Mutating a minibinder against Csm2

The target is the CRISPR system Cms protein Csm2 from Negativicutes.

Target sequence: MSEKETTNVVDQAESVIKNLKKNDKGTIGLKTSQIRKFLASVNVIRNKVLIAKGAQKNCDPLADVAVEVKMLKANLLYQAGREQGSDKFVNDFVQKSGLISKIDGVGKDYKKFDELCKYIEALVAFHKYYGGAD

Starting binder: SEEERRLAEVRRLAREAAREVVEKGEEGQEEAFDLADELVREAKRRGLDAPRVFKVFLIVNLLNQ

The predicted pose of the binder on its target:
Amino acid sequence: MSEKETTNVVDQAESVIKNLKKNDKGTIGLKTSQIRKFLASVNVIRNKVLIAKGAQKNCDPLADVAVEVKMLKANLLYQAGREQGSDKFVNDFVQKSGLISKIDGVGKDYKKFDELCKYIEALVAFHKYYGGAD
Amino acid sequence: SEEERRLAEVRRLAREAAREVVEKGEEGQEEAFDLADELVREAKRRGLDAPRVFKVFLIVNLLNQ
């Protein structure tokens, strides 16, 4: 990704985190464990993609992870749907981050996948910087 | 200009920290976050724009991947 594209991703992530729903204490209600667990799932897929790219001769480095990428979407929706309480911090995050649409947009495009991974990393970084729960 | 000098110092400080992440062989993102905390404190000590230092650090780390 270019420096301009990376800056855009980082700015978007910062804006999302700053506008997440706050709990009664005025802290971002989404928990550190929730967002980092999601990133861990993404990193497992990313590592498989990097191995496939390095092994080479393959024009489609996302071929072996297409199902796993779709499962990221299912997992986000599942976590949002099972969340207890009226605040719905996970659902708020899913809506404001636009992750469902970004995951849908990956397809076979490695550049979109790389952009998605970097966007999620930036979300986690800003969640820590702006003092998320836990 | 003075603004240009401050921006250059922001970039220099952030790039130095990002290089340290690579040189220390840090694999977990939590270790990178600890270094980022130290970076923010140093930026404040130097009178720099700490949020901007943090953002440049993050951009550089993402570009190095």

The structures and binding effects described here all come from prediction rather than measurement.

1. Q: V40, on the binder's helix 2, rests against the target's Y129. In predicted binding, is V40Y an improvement or a regression over the starting design, our first incumbent? A: A large regression. The tyrosine still meets Y129, but binder Q29 loses its hydrogen bond to target E121. The bigger ring may nudge the helix out of place without finding a new partner.

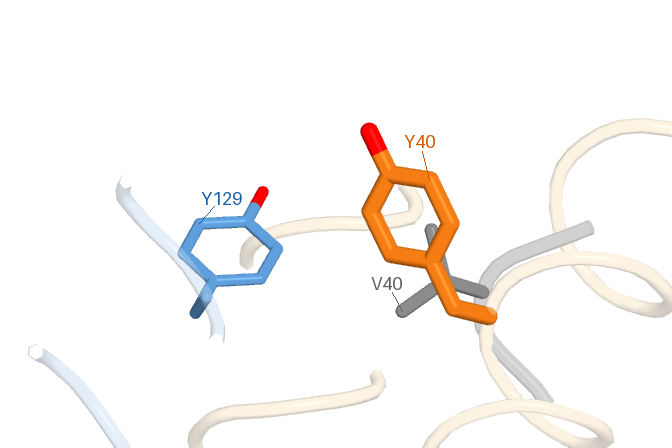
V40Y beside target Y129, with the old side chain in gray, the new one in orange and the target in blue. Only one of the repeated predictions is pictured each time, with dashes for its possible hydrogen bonds; the text goes by what most predictions agree on, which may be fewer bonds.

2. Q: On helix 3, F54 touches the target's A125, F126 and Y129, L58 its V10, A122, A125 and F126, and L62 its T6, K118 and E121. Is predicted binding worse or better with F54L, L58A and L62Y? A: Far worse. The binder can no longer be placed reliably on the target. Shrinking two hydrophobic side chains while enlarging a third probably spoils the fit, though the blame cannot be divided.

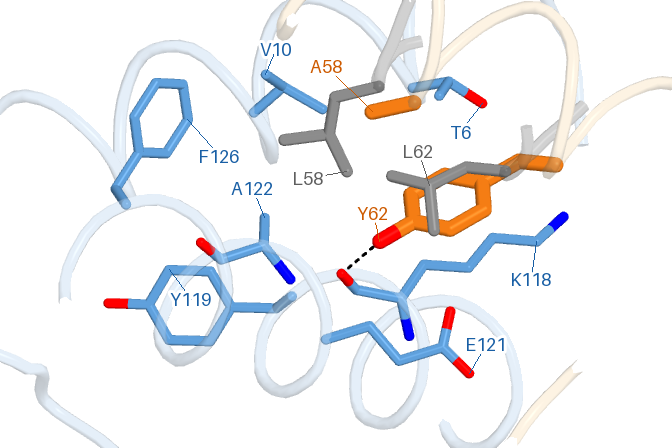
L62Y and L58A, with target residues including V10, K118, A122 and F126.

3. Q: Also on helix 3, K55 touches target V10 and forms salt bridges with D11 and E14, while L63 lies against target E3 and T6. How does K55R with L63Y stack up against the incumbent on predicted binding? A: Far behind it. R55 keeps only E14, and Y63 moves to target K118. Binder L58, L62 and Q65 lose their contacts with target V10, T6 and R46 respectively, suggesting that the helix sits less snugly.

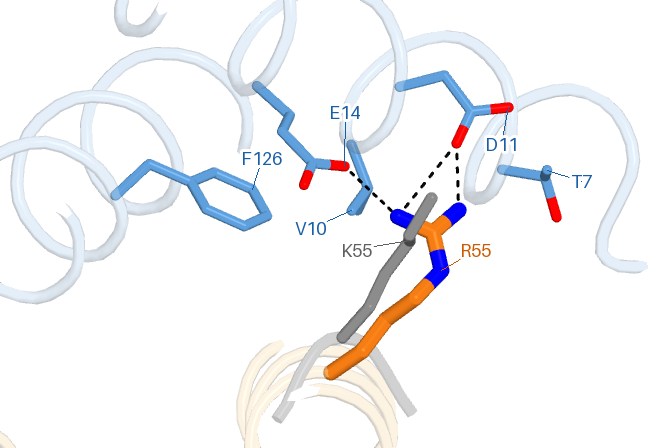
K55R among target T7, V10, D11, E14 and F126.

4. Q: The binder's own E3, on helix 1, has no lasting target contact, and L63 touches target E3 and T6. Is E3M with L63Y a predicted improvement or regression? A: An improvement, and this design becomes the incumbent. Y63 lies against target T6 and K118 and hydrogen-bonds to E115, although binder L62 loses T6. M3 stays out of the interface. The tyrosine's contacts may help, but an indirect effect of the methionine is also possible.

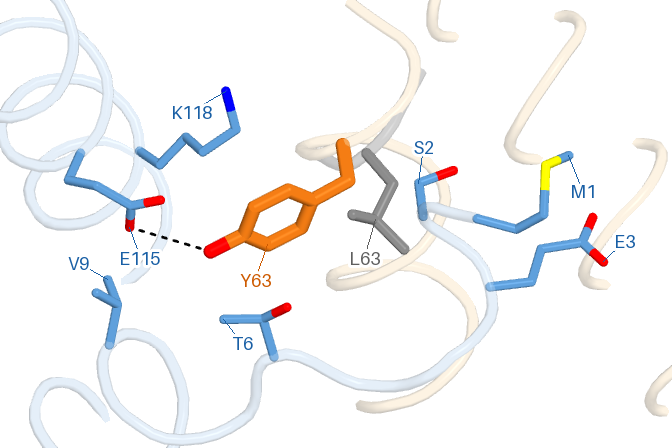
L63Y, with target residues including E3, T6, E115 and K118.

5. Q: Binder Y63 now meets target T6, K118 and E115, and Q65, in the binder's tail, hydrogen-bonds to target R46 and E121. Is modelled binding worse or better with Y63F and Q65A? A: Far worse, and no dependable bound arrangement emerges. Both mutations remove hydrogen-bonding groups, which may unfasten this end of the binder, but their effects are not separated.

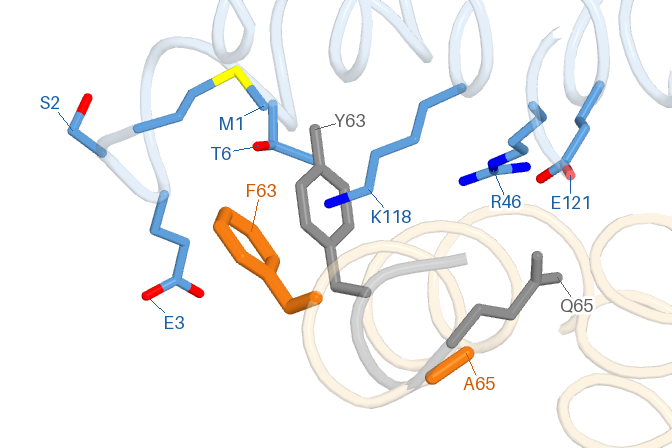
Y63F and Q65A, with target residues including T6, R46, K118 and E121.

6. Q: P51, on helix 3, only grazes target Y129. How does P51R compare with the incumbent on predicted binding? A: Far behind it. The arginine forms a salt bridge with target E14 and a backbone hydrogen bond to Y129, and binder K55 gains contact with target F126. These contacts look favorable and do not explain the loss.

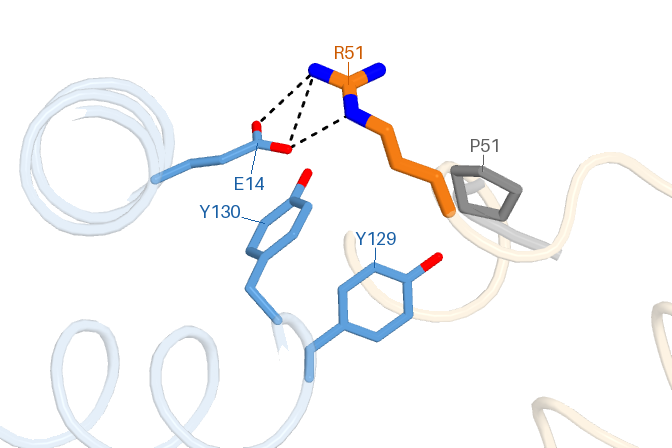
P51R near target E14, Y129 and Y130.

7. Q: A18 sits on helix 1 without a regular partner on the target. In computed binding, is A18G an improvement or a regression? A: A large regression, with the binder's placement left uncertain. Glycine makes helices more flexible than alanine does, so the mutation may weaken the fold that supports the binding face.

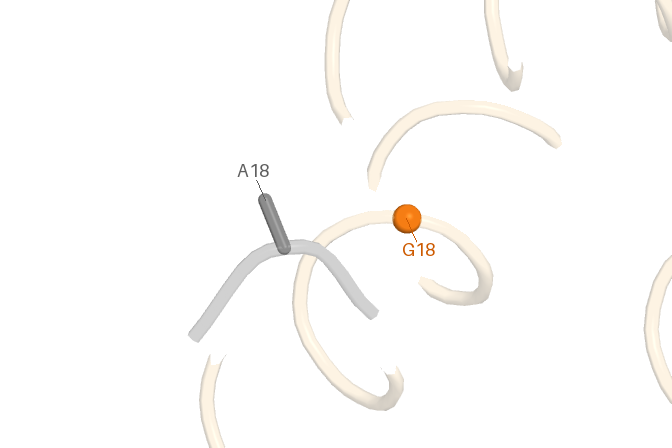
A18G, with the variant laid onto the earlier design's pose and no target residue near enough to draw.

8. Q: V60 is on helix 3 but makes no sustained contact with the target. Is predicted binding worse or better with V60S? A: Far worse. Serine makes no such contact either, so the interface offers no explanation. A small polar side chain may undermine hydrophobic packing within the binder.

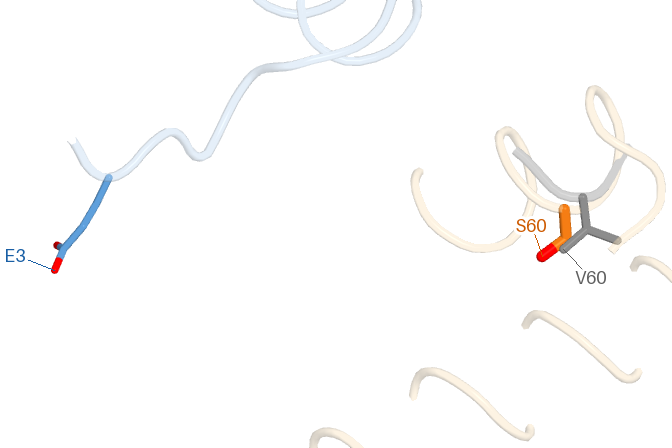
V60S, with target E3.

9. Q: Binder R6, on helix 1, has no stable target contact, P51 brushes target Y129, and L58 touches target A122, A125 and F126. How does a design with R6F, P51R and L58F stack up on predicted binding? A: Ahead of the incumbent, so all three mutations carry forward. F6 stays off the target, R51 again bonds to target E14 and Y129, and F58 touches only A125. Since P51R alone fares badly, the gain seems to need R6F, L58F or both, for reasons the contacts leave unclear.

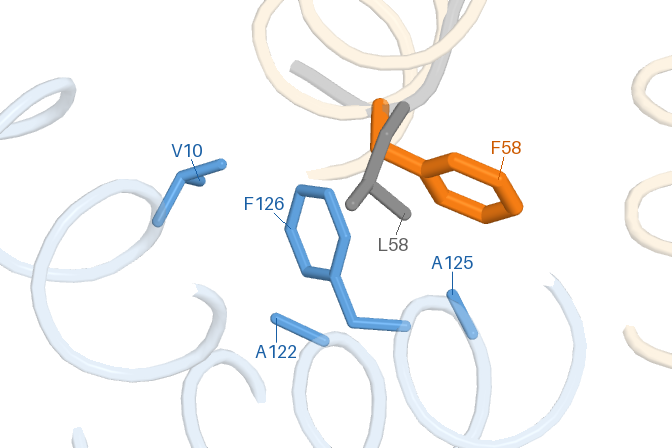
L58F among target V10, A122, A125 and F126.

10. Q: Binder L62 now nestles against target K118, E121 and A122. Is L62Y alone an improvement or a regression in predicted binding? A: A large regression. The tyrosine keeps K118 and E121 but loses A122. Although binder Y63 gains target E3, Q29 loses its hydrogen bonds to target N43 and E121, and F33 leaves target R36. The bulky ring may be levering helix 2 away.

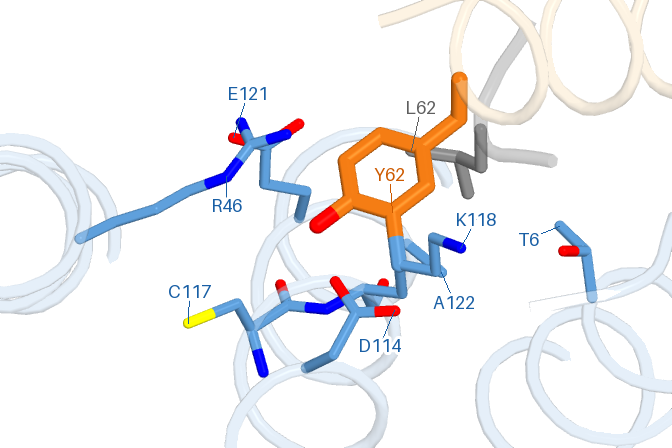
L62Y, with target residues including K118, E121 and A122.

11. Q: Binder V60 still lacks a consistent target partner. Is computed binding worse or better with V60I? A: Neither; it is about unchanged, and the incumbent stays. Isoleucine also remains out of contact, while binder Y63 picks up target V9. Taken with the serine result, this suggests that hydrophobic character matters more here than exact size.

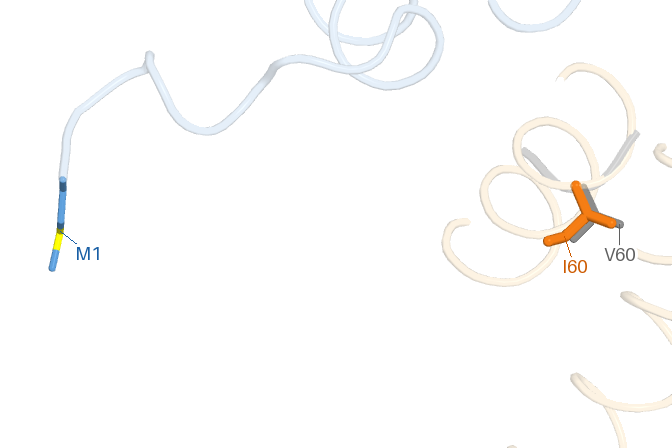
V60I, with target M1.

12. Q: Binder Y63 leans on target T6 and K118 and hydrogen-bonds to E115. How does Y63A stack up against the incumbent on predicted binding? A: Far ahead, making it the new incumbent. Alanine keeps only T6, while binder L62 loses target A122 and gains a backbone hydrogen bond to K118. A small, helix-friendly residue may let the end of helix 3 settle closer, outweighing whatever the tyrosine offers.

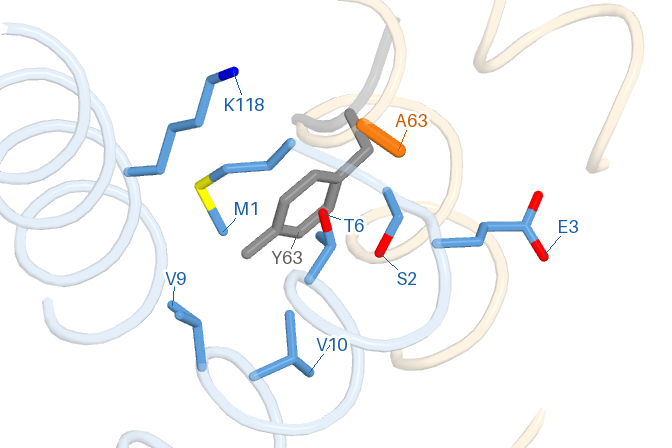
Y63A, with target residues including E3, T6, V9 and K118.

13. Q: F33, on helix 2, spreads across target R36, L39, E121, V124 and A125. In modelled binding, is F33L an improvement or a regression? A: Neither; it performs on par and is not adopted. Leucine touches target A125 and K128, and binder D37 loses its packing against K128. A smaller hydrophobic side chain apparently suffices despite its shorter reach.

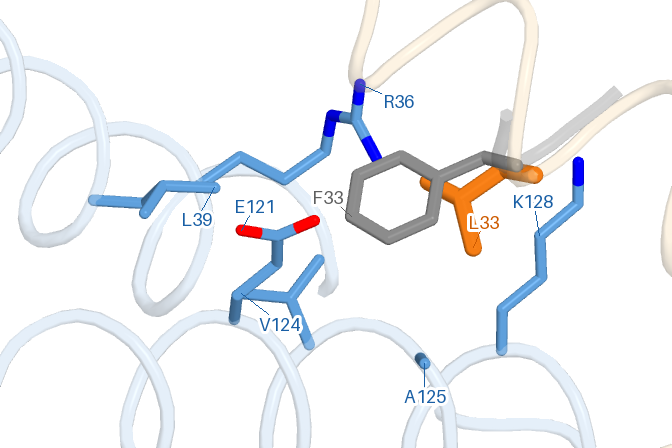
F33L among target R36, L39, E121, V124, A125 and K128.

14. Q: Binder F33 covers that same patch, K55 pairs with target D11 and E14 and touches F126, and F58 meets target A125. Is predicted binding worse or better with F33N, K55E and F58Y? A: Far worse. The binder shifts, none of the new residues holds a target contact, and Q29 lets go of target L39, N43 and E121. Likely causes are a glutamate facing acidic residues and a polar asparagine replacing a hydrophobic ring, though neither is tested alone.

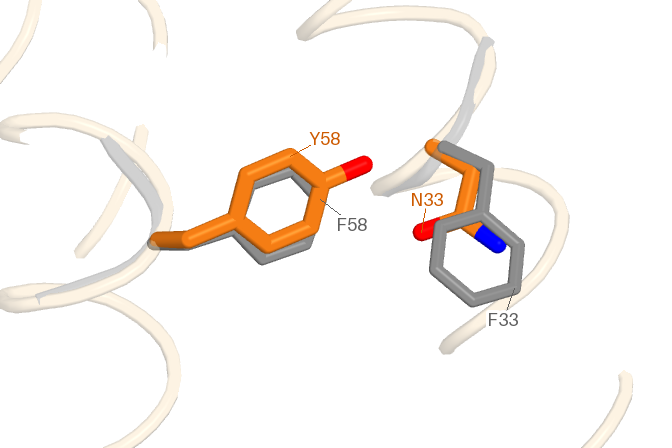
F33N and F58Y, with the old binder laid onto the new pose and no target residue near enough to draw.

15. Q: Binder V40 touches target Y129, and I59 touches target E3, T7 and V10. Binder R51 bonds to target E14, Y129 and Y130, close to the like-charged K18. Where do V40M, R51A and I59V leave predicted binding relative to the incumbent? A: Behind it. M40 keeps Y129, A51 merely skims it, and V59 loses E3. The salt bridges from binder D37 to target K128 and from binder K55 to target E14 also disappear. Lost charge pairing plausibly contributes, but no single mutation can be blamed.

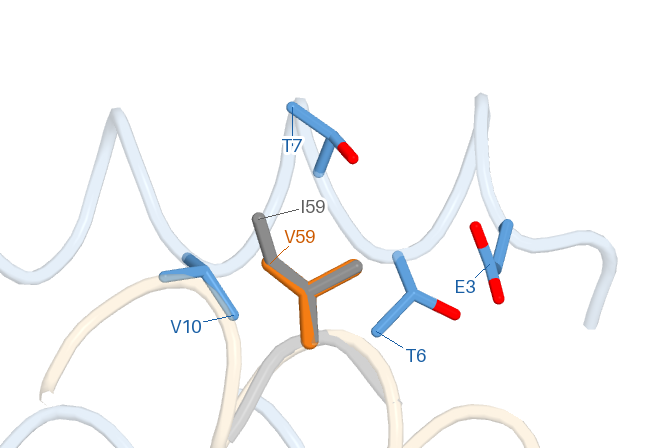
I59V near target E3, T6, T7 and V10.

16. Q: On helix 1, L13 has no persistent target contact and V21 just reaches target R46. Binder F54 lies against target A125, F126 and Y129. Are L13V, V21A and F54H together a predicted improvement or regression? A: Neither; they are on par, and the incumbent stays. V13 and A21 sit clear of the target. H54 keeps the old ring's partners and hydrogen-bonds to the A125 backbone, while binder K55 loses target E14 and Q65 loses target E121. Histidine's flat ring may stand in for phenylalanine, or gains and losses may cancel.

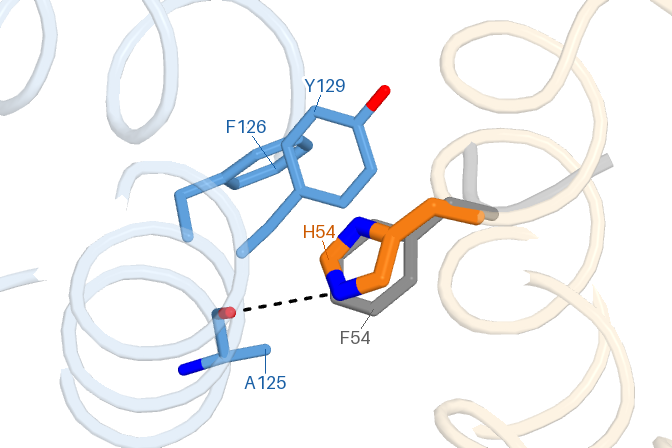
F54H beside target A125, F126 and Y129.

17. Q: A36, on helix 2, does not steadily engage the target. Is expected binding worse or better with A36S? A: Neither; it is essentially unchanged, so alanine stays. Serine finds no target partner either, and is presumably small enough to leave the fold undisturbed.

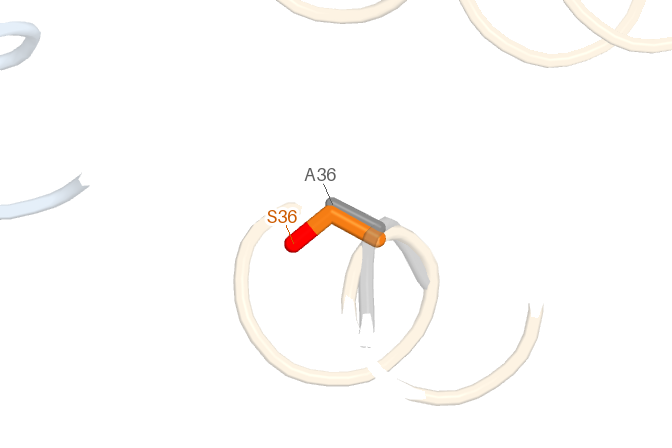
A36S, with no target residue near enough to draw.

18. Q: Q29, on helix 2, touches target L39 and hydrogen-bonds to N43 and E121. Binder R51 bonds to target E14, Y129 and Y130, and A63 meets target T6. How does a design with Q29R, R51E and A63L stack up on predicted binding? A: Far behind the incumbent. R29 touches N43 and E121 without the hydrogen bonds and sits near the target's positive R46. E51 keeps its bonds to the tyrosines but faces the negative E14. L63 adds target E3, and binder E26 bonds to N43. Charge repulsion is a likely cause, perhaps along with renewed bulk at 63.

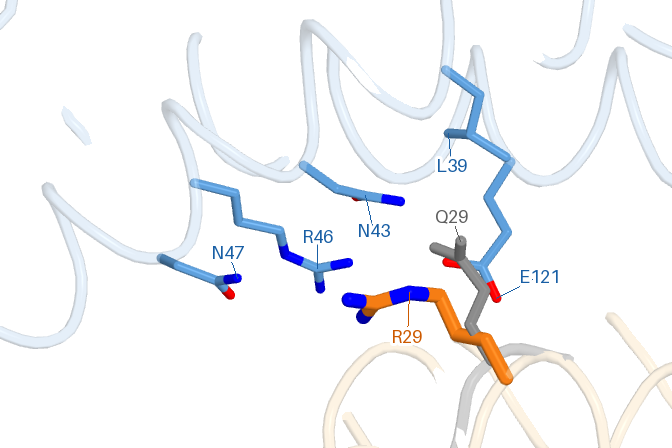
Q29R among target L39, N43, R46, N47 and E121.

19. Q: Binder F58 rests on target A125. In predicted binding, is F58Y alone an improvement or a regression? A: Neither; it performs on par, and phenylalanine stays. Tyrosine makes the same contact, so there seems to be room for its hydroxyl. That points to F33N, K55E or the combination as the trouble in design 14.

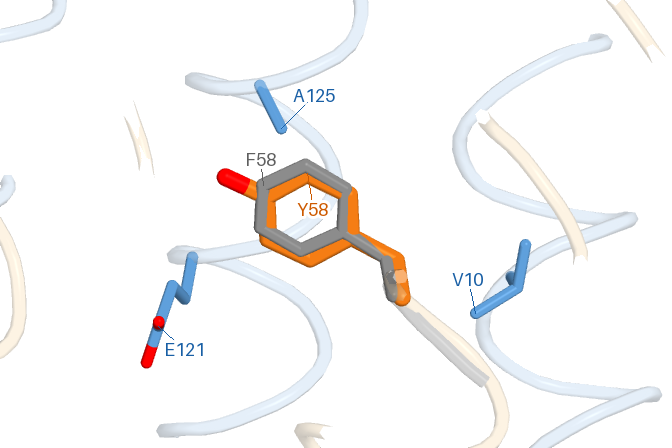
F58Y near target V10, E121 and A125.

The best overall is design 12, which differs from the start by E3M, R6F, P51R, L58F and L63A. It is predicted to bind far better than the starting design, and its interface is modelled with confidence.

Final binder: SEMERFLAEVRRLAREAAREVVEKGEEGQEEAFDLADELVREAKRRGLDARRVFKVFFIVNLANQ

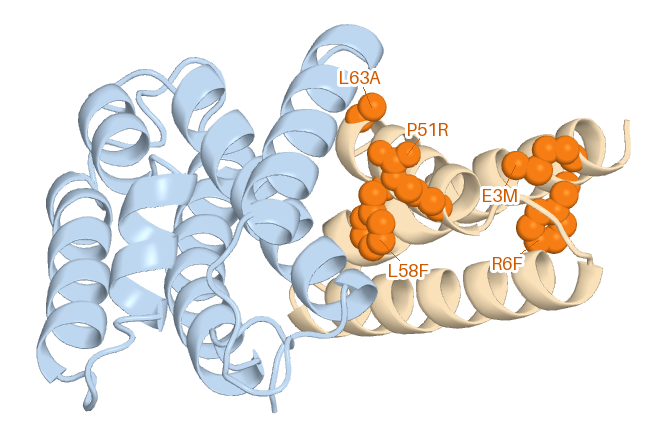
The final complex, with the target in pale blue, the binder in pale orange and the side chains that differ from the start as orange spheres.

The predictions favor a binder whose helices 2 and 3 present a hydrophobic center to Csm2. Binder F33, V40, F54 and F58 cover the target's surface around V124, A125, F126 and Y129, while I59 meets target T7 and V10, and L62 meets target K118 and E121. Leucine is tolerated at 33, tyrosine at 58, and histidine at 54 in the combination tried. The clearest gain from a single mutation comes from trimming position 63 to alanine.

Around that center, the favored design matches the target's polar groups. Positive binder residues at 11, 51 and 55 face the target's acidic E3, D11 and E14, although arginine at 51 is part of a gain only alongside R6F and L58F. Negative residues at 30 and 37 pair with target R36 and K128, and glutamines at 29 and 65 supply hydrogen bonds around target N43, R46 and E121.

The predictions disfavor tyrosine at 40 or 62, and designs that bring like charges together at 29, 51 or 55 also fare badly, though those mutations are tested only in combination. Away from the interface, they favor alanine over glycine at 18 and a hydrophobic side chain at 60, probably because the binding face depends on a firm fold behind it.